The target is a DUF1918 domain-containing protein from a Microthrixaceae bacterium, and the sequence used here may be a single domain of it. The binder is a nanobody (VHH), numbered sequentially along its chain.

Target sequence: MASESAPSTFKAHQKVVAAVDLPDVPAGTRGKVMMRTGFSWIRYRVRFDNGVEVPWLDDRHLVAVGEYEAPAEEAGEPTGAGA

Starting nanobody: EVKLVESGGGLVQPGGSLRLSCAASGSTVSDNPMGWYRQTPGKQRDLVADINYGGKTDYGDSVKGRFTISRDNTKNTVYLQMNSLKPEDTAVYYCYGIFEGFKEYWGQGTQVTVSS

A model of the two together, with the target as the first chain:
Amino acid sequence: MASESAPSTFKAHQKVVAAVDLPDVPAGTRGKVMMRTGFSWIRYRVRFDNGVEVPWLDDRHLVAVGEYEAPAEEAGEPTGAGA
Amino acid sequence: EVKLVESGGGLVQPGGSLRLSCAASGSTVSDNPMGWYRQTPGKQRDLVADINYGGKTDYGDSVKGRFTISRDNTKNTVYLQMNSLKPEDTAVYYCYGIFEGFKEYWGQGTQVTVSS
């Protein structure tokens, strides 16, 4: 399931991951969709596991749990490269 | 400080047109979501139209095809062109913008009244 993908849409209460750094929320932090709104541009309020809520997020800021890929690893061989 | 000022509201007959303006200061409109909500007495604010982070527009079903949102970066202003106005479009229209990360900014609102 790695080819081209349509923009993701998330359900209320779905678990998601920050795809990029957000204010006080590092990329990779898990969270839950608290609210969604919009017509063709769907945006979300997400409560992250670190207690921060961020509004106005969309599919450029979020990915589904399990679809998050950390940025290319820093110096060192990635050892957690798995499915 | 970020400040949003609406103008262009007024009284118009059904079928008429109005153009609302939202002038921003303290930040630029070019890279940030901006748009319009409206509110009738006793109800919550409803999304009318906006422009997202990537510059794409979004419209509510009840205004799609009649309203057009646009942005003029040289005047740091967002517009809402409202055509074919109906009595149910009567409301206070609020400009909003998302600046400085994910912070909401709101104007004071401008009244639009569509009445025969």

The site on the target spans strand residues, including Arg43, Arg45 and Val54 to Leu57, and loops carrying Leu22, Pro23, Phe39 to Trp41, Arg60 and His61. It mixes aromatic and aliphatic surface with positive charge. Every structure and every binding outcome described here is computed, not measured. All edits are to the nanobody, and each mutant is compared with the parent, meaning the best design up to that point.

G54E/D58F/F102Y is a much poorer predicted binder than the starting design, and cannot be placed reliably on the target. In the parent, Asp58 of CDR2 hydrogen bonds to the backbone of target Phe39, Ser40 and Trp41, which phenylalanine's side chain cannot do. Phe102 of CDR3 lies in a largely nonpolar patch that may not welcome a hydroxyl, while Gly54 only grazes target Arg60. Any of the edits could be responsible.

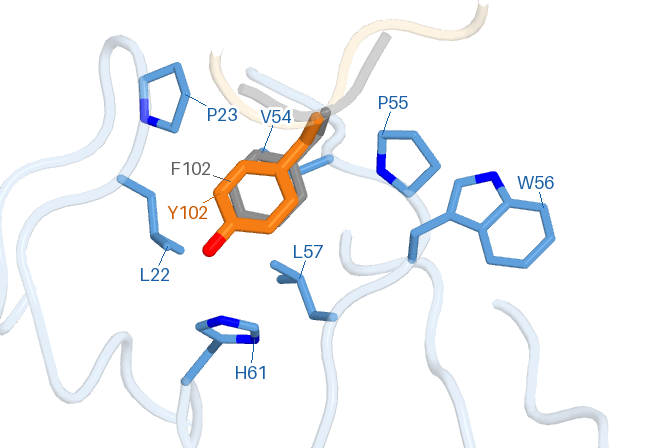
F102Y beside target Leu22, Pro23, Val54 and Leu57, with the old side chain gray, the new one orange and target residues blue. Only one of the repeated predictions is pictured each time, with dashes for its possible hydrogen bonds; the discussion ignores those that don't recur across predictions.

N52P/I98Y/E104L sharply lowers predicted affinity, leaving no dependable model of the complex. The parent's Asn52 rests against target Trp41, and its Ile98 and Glu104 against target Trp56. Disturbing the fit around both tryptophans at once may be too much, though the edits cannot be separated.

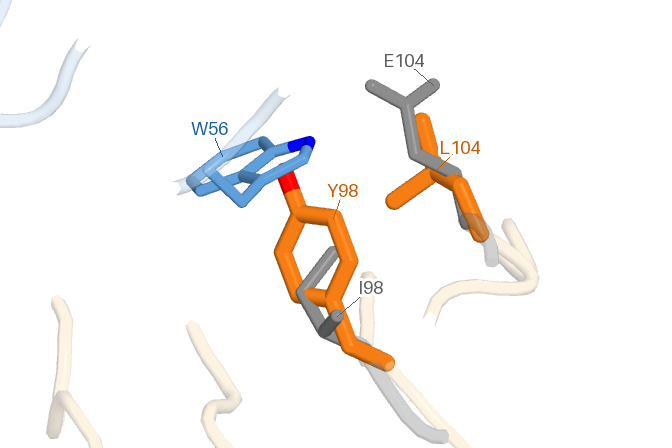
I98Y and E104L near target Trp56, with the mutant laid onto the parent's pose.

D50P/Y96W/G101L greatly improves the modelled interface. In CDR2, Asp50 touches target Trp41 and forms a salt bridge with Arg43; Pro50 gives up that bridge and nestles against target Phe39, Trp41 and Trp56. In CDR3, Trp96 meets target Trp56 as tyrosine did, but with a broader ring, and Leu101 just reaches target Pro23. The binder's Lys56 and Ile98 pick up target Trp41 and Pro55 respectively, while its Pro33 and Tyr53 leave Trp41. Better nonpolar packing is a plausible explanation, though no single edit can be credited. This mutant becomes the parent.

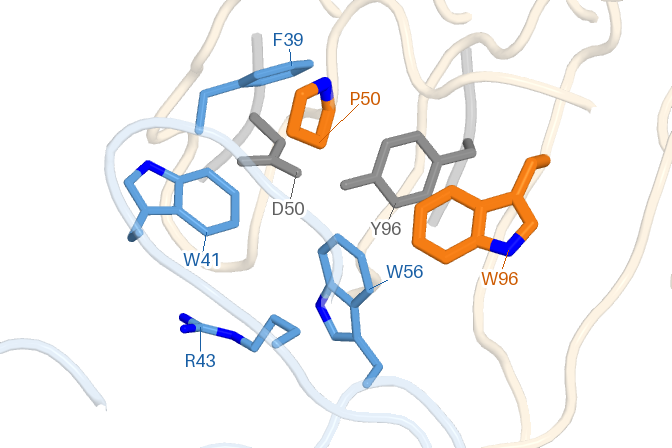
D50P and Y96W among target Phe39, Trp41, Arg43 and Trp56.

With F102M, predicted affinity is essentially unchanged. The binder's Phe102 covers target Leu22, Pro23, Val54, Pro55, Leu57 and His61, whereas methionine keeps only Pro23, Val54 and Leu57. A flexible hydrophobic chain seems to suffice at the heart of this patch. The parent keeps phenylalanine.

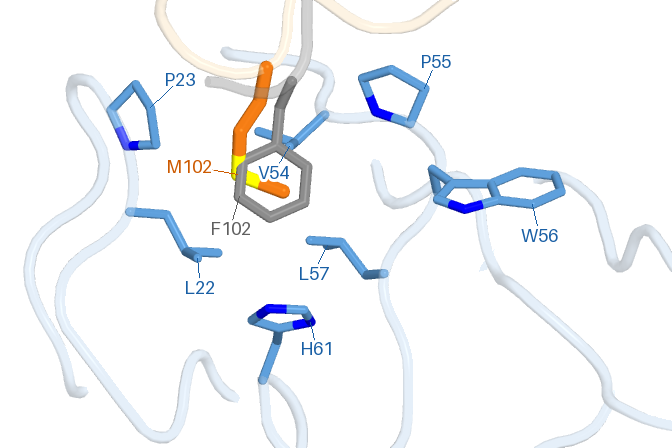
F102M with target Leu22, Pro23, Val54, Pro55, Leu57 and His61.

N52P/F102V is predicted to destabilize the complex severely, and no trustworthy binding mode emerges. The parent's Asn52 now hydrogen bonds to target Trp56 as well as touching Trp41. Proline cannot make that bond and may strain CDR2, while valine may be too short to fill the patch under Phe102.

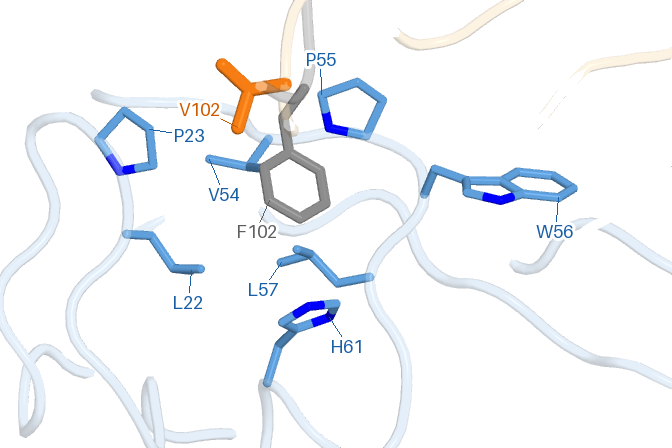
F102V facing target Leu22, Pro23, Val54 and Leu57.

N52D makes a better predicted binder. Asp52 retains the contact with target Trp41 and the hydrogen bond to Trp56, packs against Trp56 too, and adds a salt bridge with target Arg43. Since the shape hardly changes, the charge is the likely benefit: Arg43 regains the acidic partner it lost with Asp50. The gain comes despite the binder's Lys56 now lying near that arginine, positive against positive. N52D is carried forward.

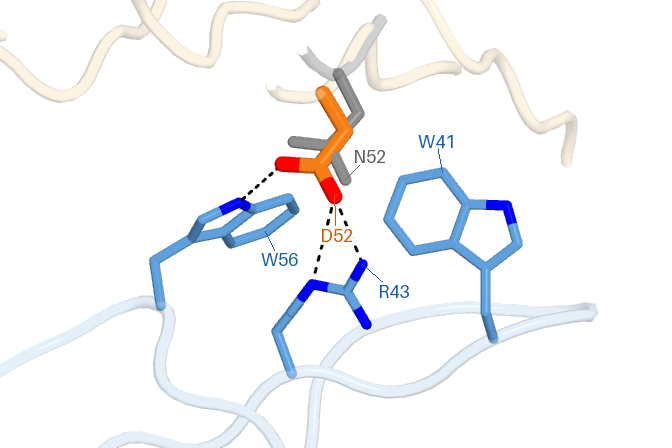
N52D with target Trp41, Arg43 and Trp56.

For D52E/W96Q/I98L, the modelled interface deteriorates greatly. Glu52 reproduces the contacts of aspartate, and Leu98 sits on target Pro55 and Trp56 as isoleucine does. Gln96, however, loses the hold that the binder's tryptophan has on target Trp56, and the binder's Asp58 loses its hydrogen bond to the backbone of target Phe39. The missing aromatic packing is a likely contributor, but it is not tested alone.

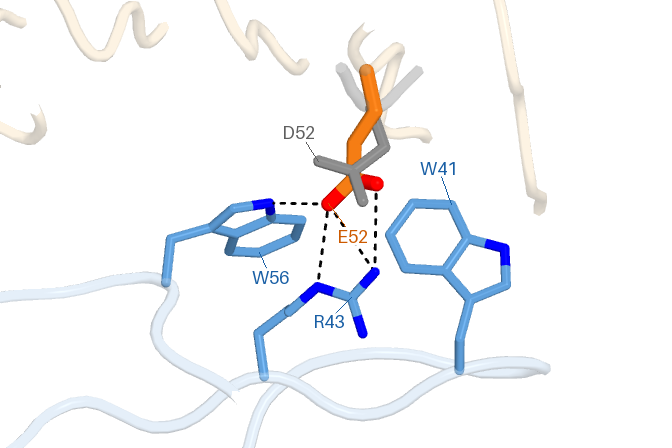
D52E with target Trp41, Arg43 and Trp56.

Predicted affinity is lower for D52E/F102W. Glu52 keeps the salt bridge to target Arg43 and even adds a hydrogen bond to Trp41, while Trp102 covers the same patch as phenylalanine except for target Pro55. The bond from the binder's Asp58 to the target's Phe39 backbone again disappears. That loss in both Glu52 mutants suggests the longer acid nudges CDR2 out of position.

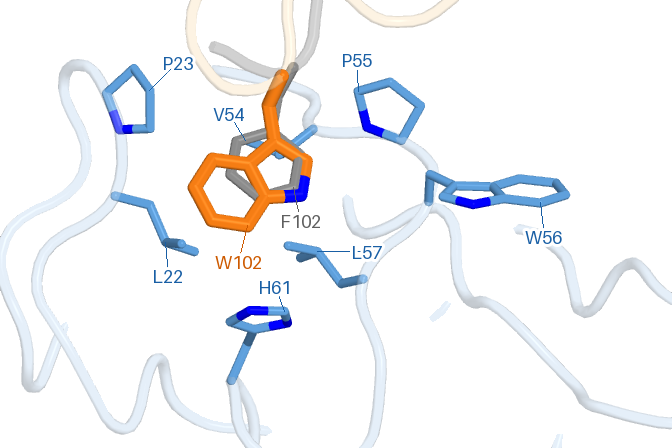
F102W against target Leu22, Pro23, Val54, Pro55, Leu57 and His61.

P33Y/Y53D is a far poorer predicted binder. In the parent, Pro33 of CDR1 lies against target Trp56. Tyr33 keeps that contact, reaches target Trp41 and hydrogen bonds to Arg43, but the binder's Asp52 loses its bonds to Arg43 and Trp56. Asp53 also gives up the light contact of Tyr53 with target Trp56 and Arg60. The new tyrosine may be displacing a better partner for the arginine.

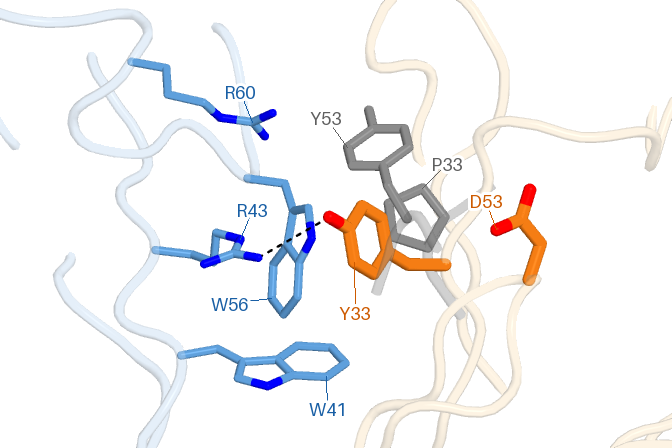
P33Y and Y53D near target Trp41, Arg43, Trp56 and Arg60.

Y53F/E104D brings a large drop in predicted affinity. Phe53 still brushes target Trp56 but no longer Arg60. Asp104 in CDR3, like the parent's Glu104, forms a salt bridge with target Arg45 and touches Pro55. These small differences in contact do not explain so large an effect.

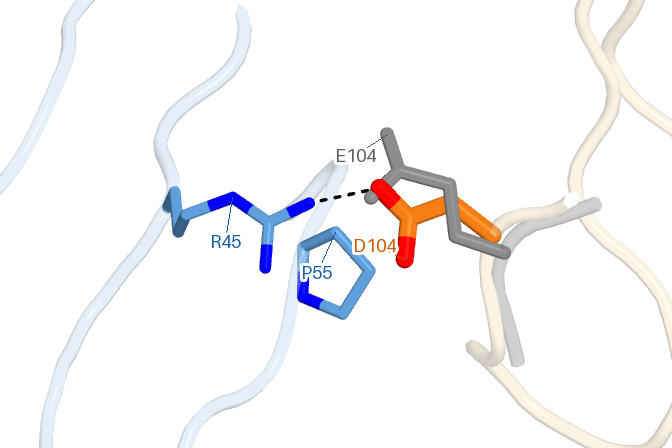
E104D with target Arg45 and Pro55.

D52F/K56L/I98W is predicted to destabilize the complex greatly, and its placement on the target is unresolved. Leucine removes the positive charge of the binder's Lys56 near target Arg43, but phenylalanine removes the Asp52 salt bridge to the same residue. Tryptophan may also be too bulky where Ile98 fits against target Pro55 and Trp56.

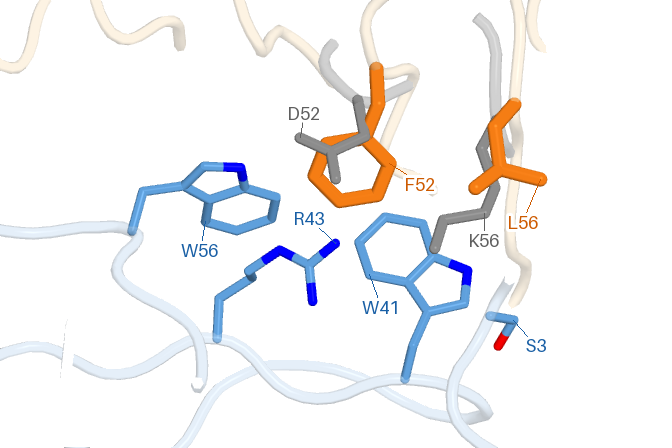
D52F and K56L near target Trp41, Arg43 and Trp56, with the mutant overlaid on the parent's pose.

P33E alone makes the modelled interface deteriorate markedly. Glu33 stays against target Trp56, hydrogen bonds to it and forms a salt bridge with target Arg43, while the binder's Asp52 loses those same bonds. As with Tyr33, a longer polar side chain appears to compete with Asp52, so its new bonds merely replace existing ones. Losing proline's rigidity could add to the cost.

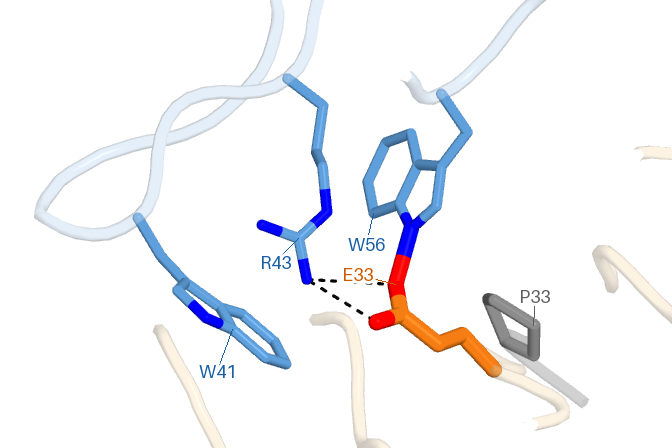
P33E with target Trp41, Arg43 and Trp56.

D58T/F102W/E104W has much lower predicted affinity and yields no credible bound arrangement. Threonine probably cannot reproduce the hydrogen bonds from Asp58 to the target's Phe39 to Trp41 loop, and Trp104 cannot form the salt bridge with target Arg45. Trp102 is compatible with a bound model in D52E/F102W, so suspicion falls mainly on the lost acids.

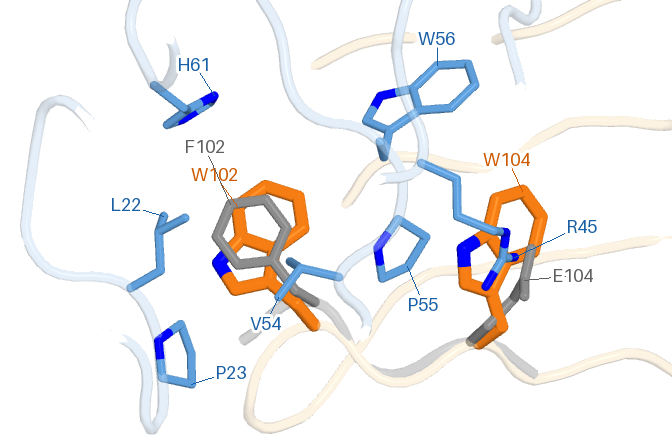
F102W and E104W near target Pro23, Arg45, Val54 and Pro55, with the mutant superposed on the parent's pose.

E100P is neither a better nor a poorer predicted binder. This CDR3 position makes no consistent contact with the target as glutamate or as proline, which fits the neutral result. The parent is unchanged.

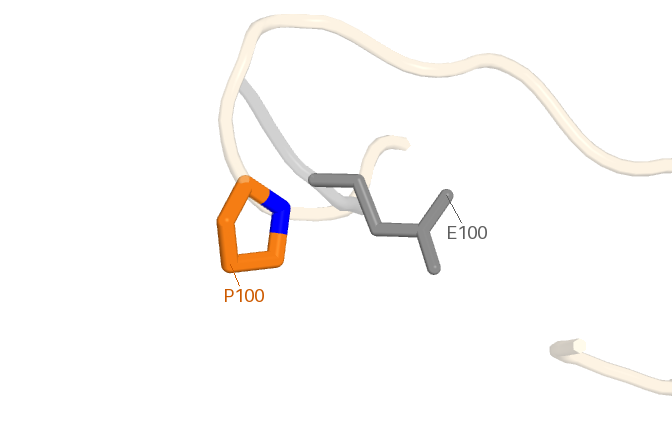
E100P, with no target residue close enough to be drawn.

F102K is predicted to destabilize the complex. Lys102 finds a salt bridge with target Asp24 but abandons the whole patch that phenylalanine covers. Given that methionine is tolerated here, the position seems to need hydrophobic character, and an ion pair that is probably exposed to water does not compensate.

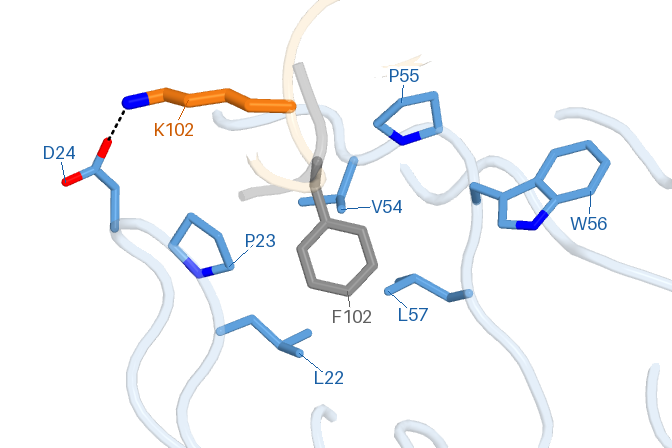
F102K with target Leu22, Pro23, Asp24, Val54 and Leu57.

N32R/E100P raises predicted affinity. Neither position 32 in CDR1 nor position 100 in CDR3 keeps steady contact with the target, before or after, so contacts do not account for the gain. Because E100P alone is neutral, N32R is implicated, either by itself or together with the proline. Both edits pass into the parent.

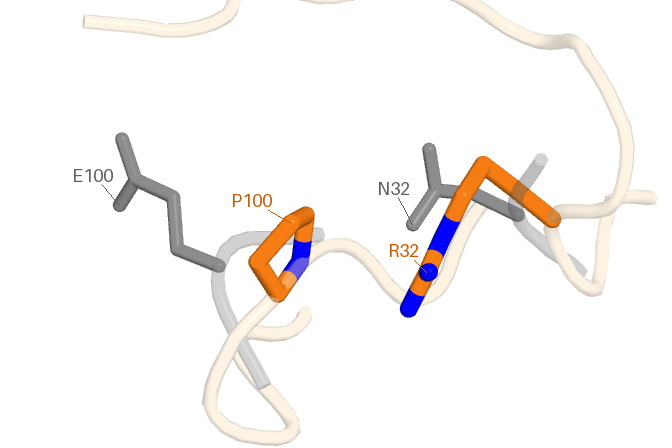
N32R and E100P, with no target residue near enough to be shown.

With D58W/F102V, predicted affinity falls steeply and the model settles on no reliable complex. Tryptophan puts a large ring where Asp58 hydrogen bonds to the target's Phe39 to Trp41 loop, and valine shortens the side chain reaching toward target Pro23, Val54 and Leu57. Either change could be costly.

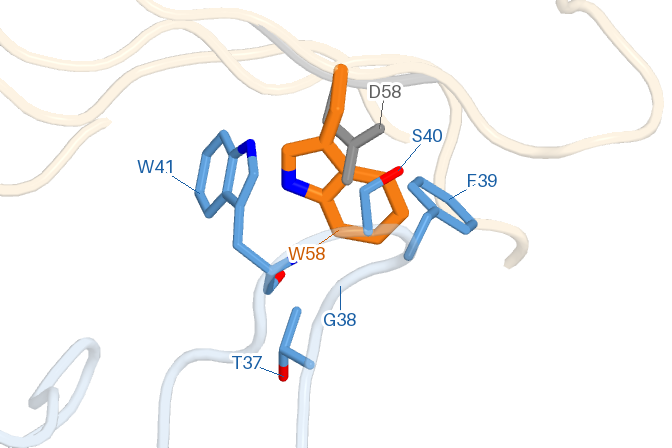
D58W by target Phe39, Ser40 and Trp41, with the mutant laid onto the parent's pose.

The best design overall is N32R/D50P/N52D/Y96W/E100P/G101L. It is a far better predicted binder than the starting nanobody, and its interface is modelled with confidence.

Final nanobody: EVKLVESGGGLVQPGGSLRLSCAASGSTVSDRPMGWYRQTPGKQRDLVAPIDYGGKTDYGDSVKGRFTISRDNTKNTVYLQMNSLKPEDTAVYYCWGIFPLFKEYWGQGTQVTVSS

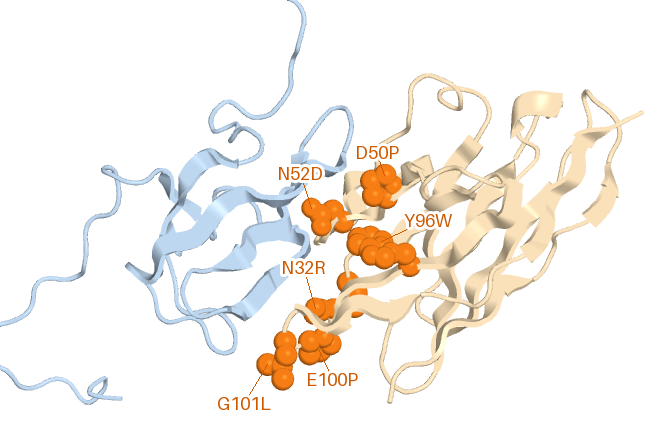
The whole final complex, with the target pale blue, the binder pale orange and side chains that differ from the start as orange spheres.

For this target, the predictions favor nonpolar packing around its aromatic residues. The binder's Pro50 fits among target Phe39, Trp41 and Trp56, with framework Leu47 also on Phe39, while its Pro33, Trp96 and Ile98 gather around Trp56. Binder position 102 needs a sizeable hydrophobic side chain, phenylalanine or methionine, for the patch at target Pro23, Val54 and Leu57, with Leu101 at its edge. Arg32 with Pro100 is also favored, for reasons the contacts do not reveal.

The predictions also favor precisely placed acids on the binder: Asp52 for target Arg43, Asp58 for the backbone of target Phe39 to Trp41, and Glu104 for target Arg45. Only Asp52 is supported by a single edit, but every mutant that replaces Asp58 or Glu104 fares far worse in prediction. The clearest things to avoid are a long polar side chain at position 33 that competes with Asp52, and lysine at position 102. Glutamate or proline at 52, glutamine at 96, large aromatics at 98 and valine at 102 are also suspect, though they are seen only alongside other edits.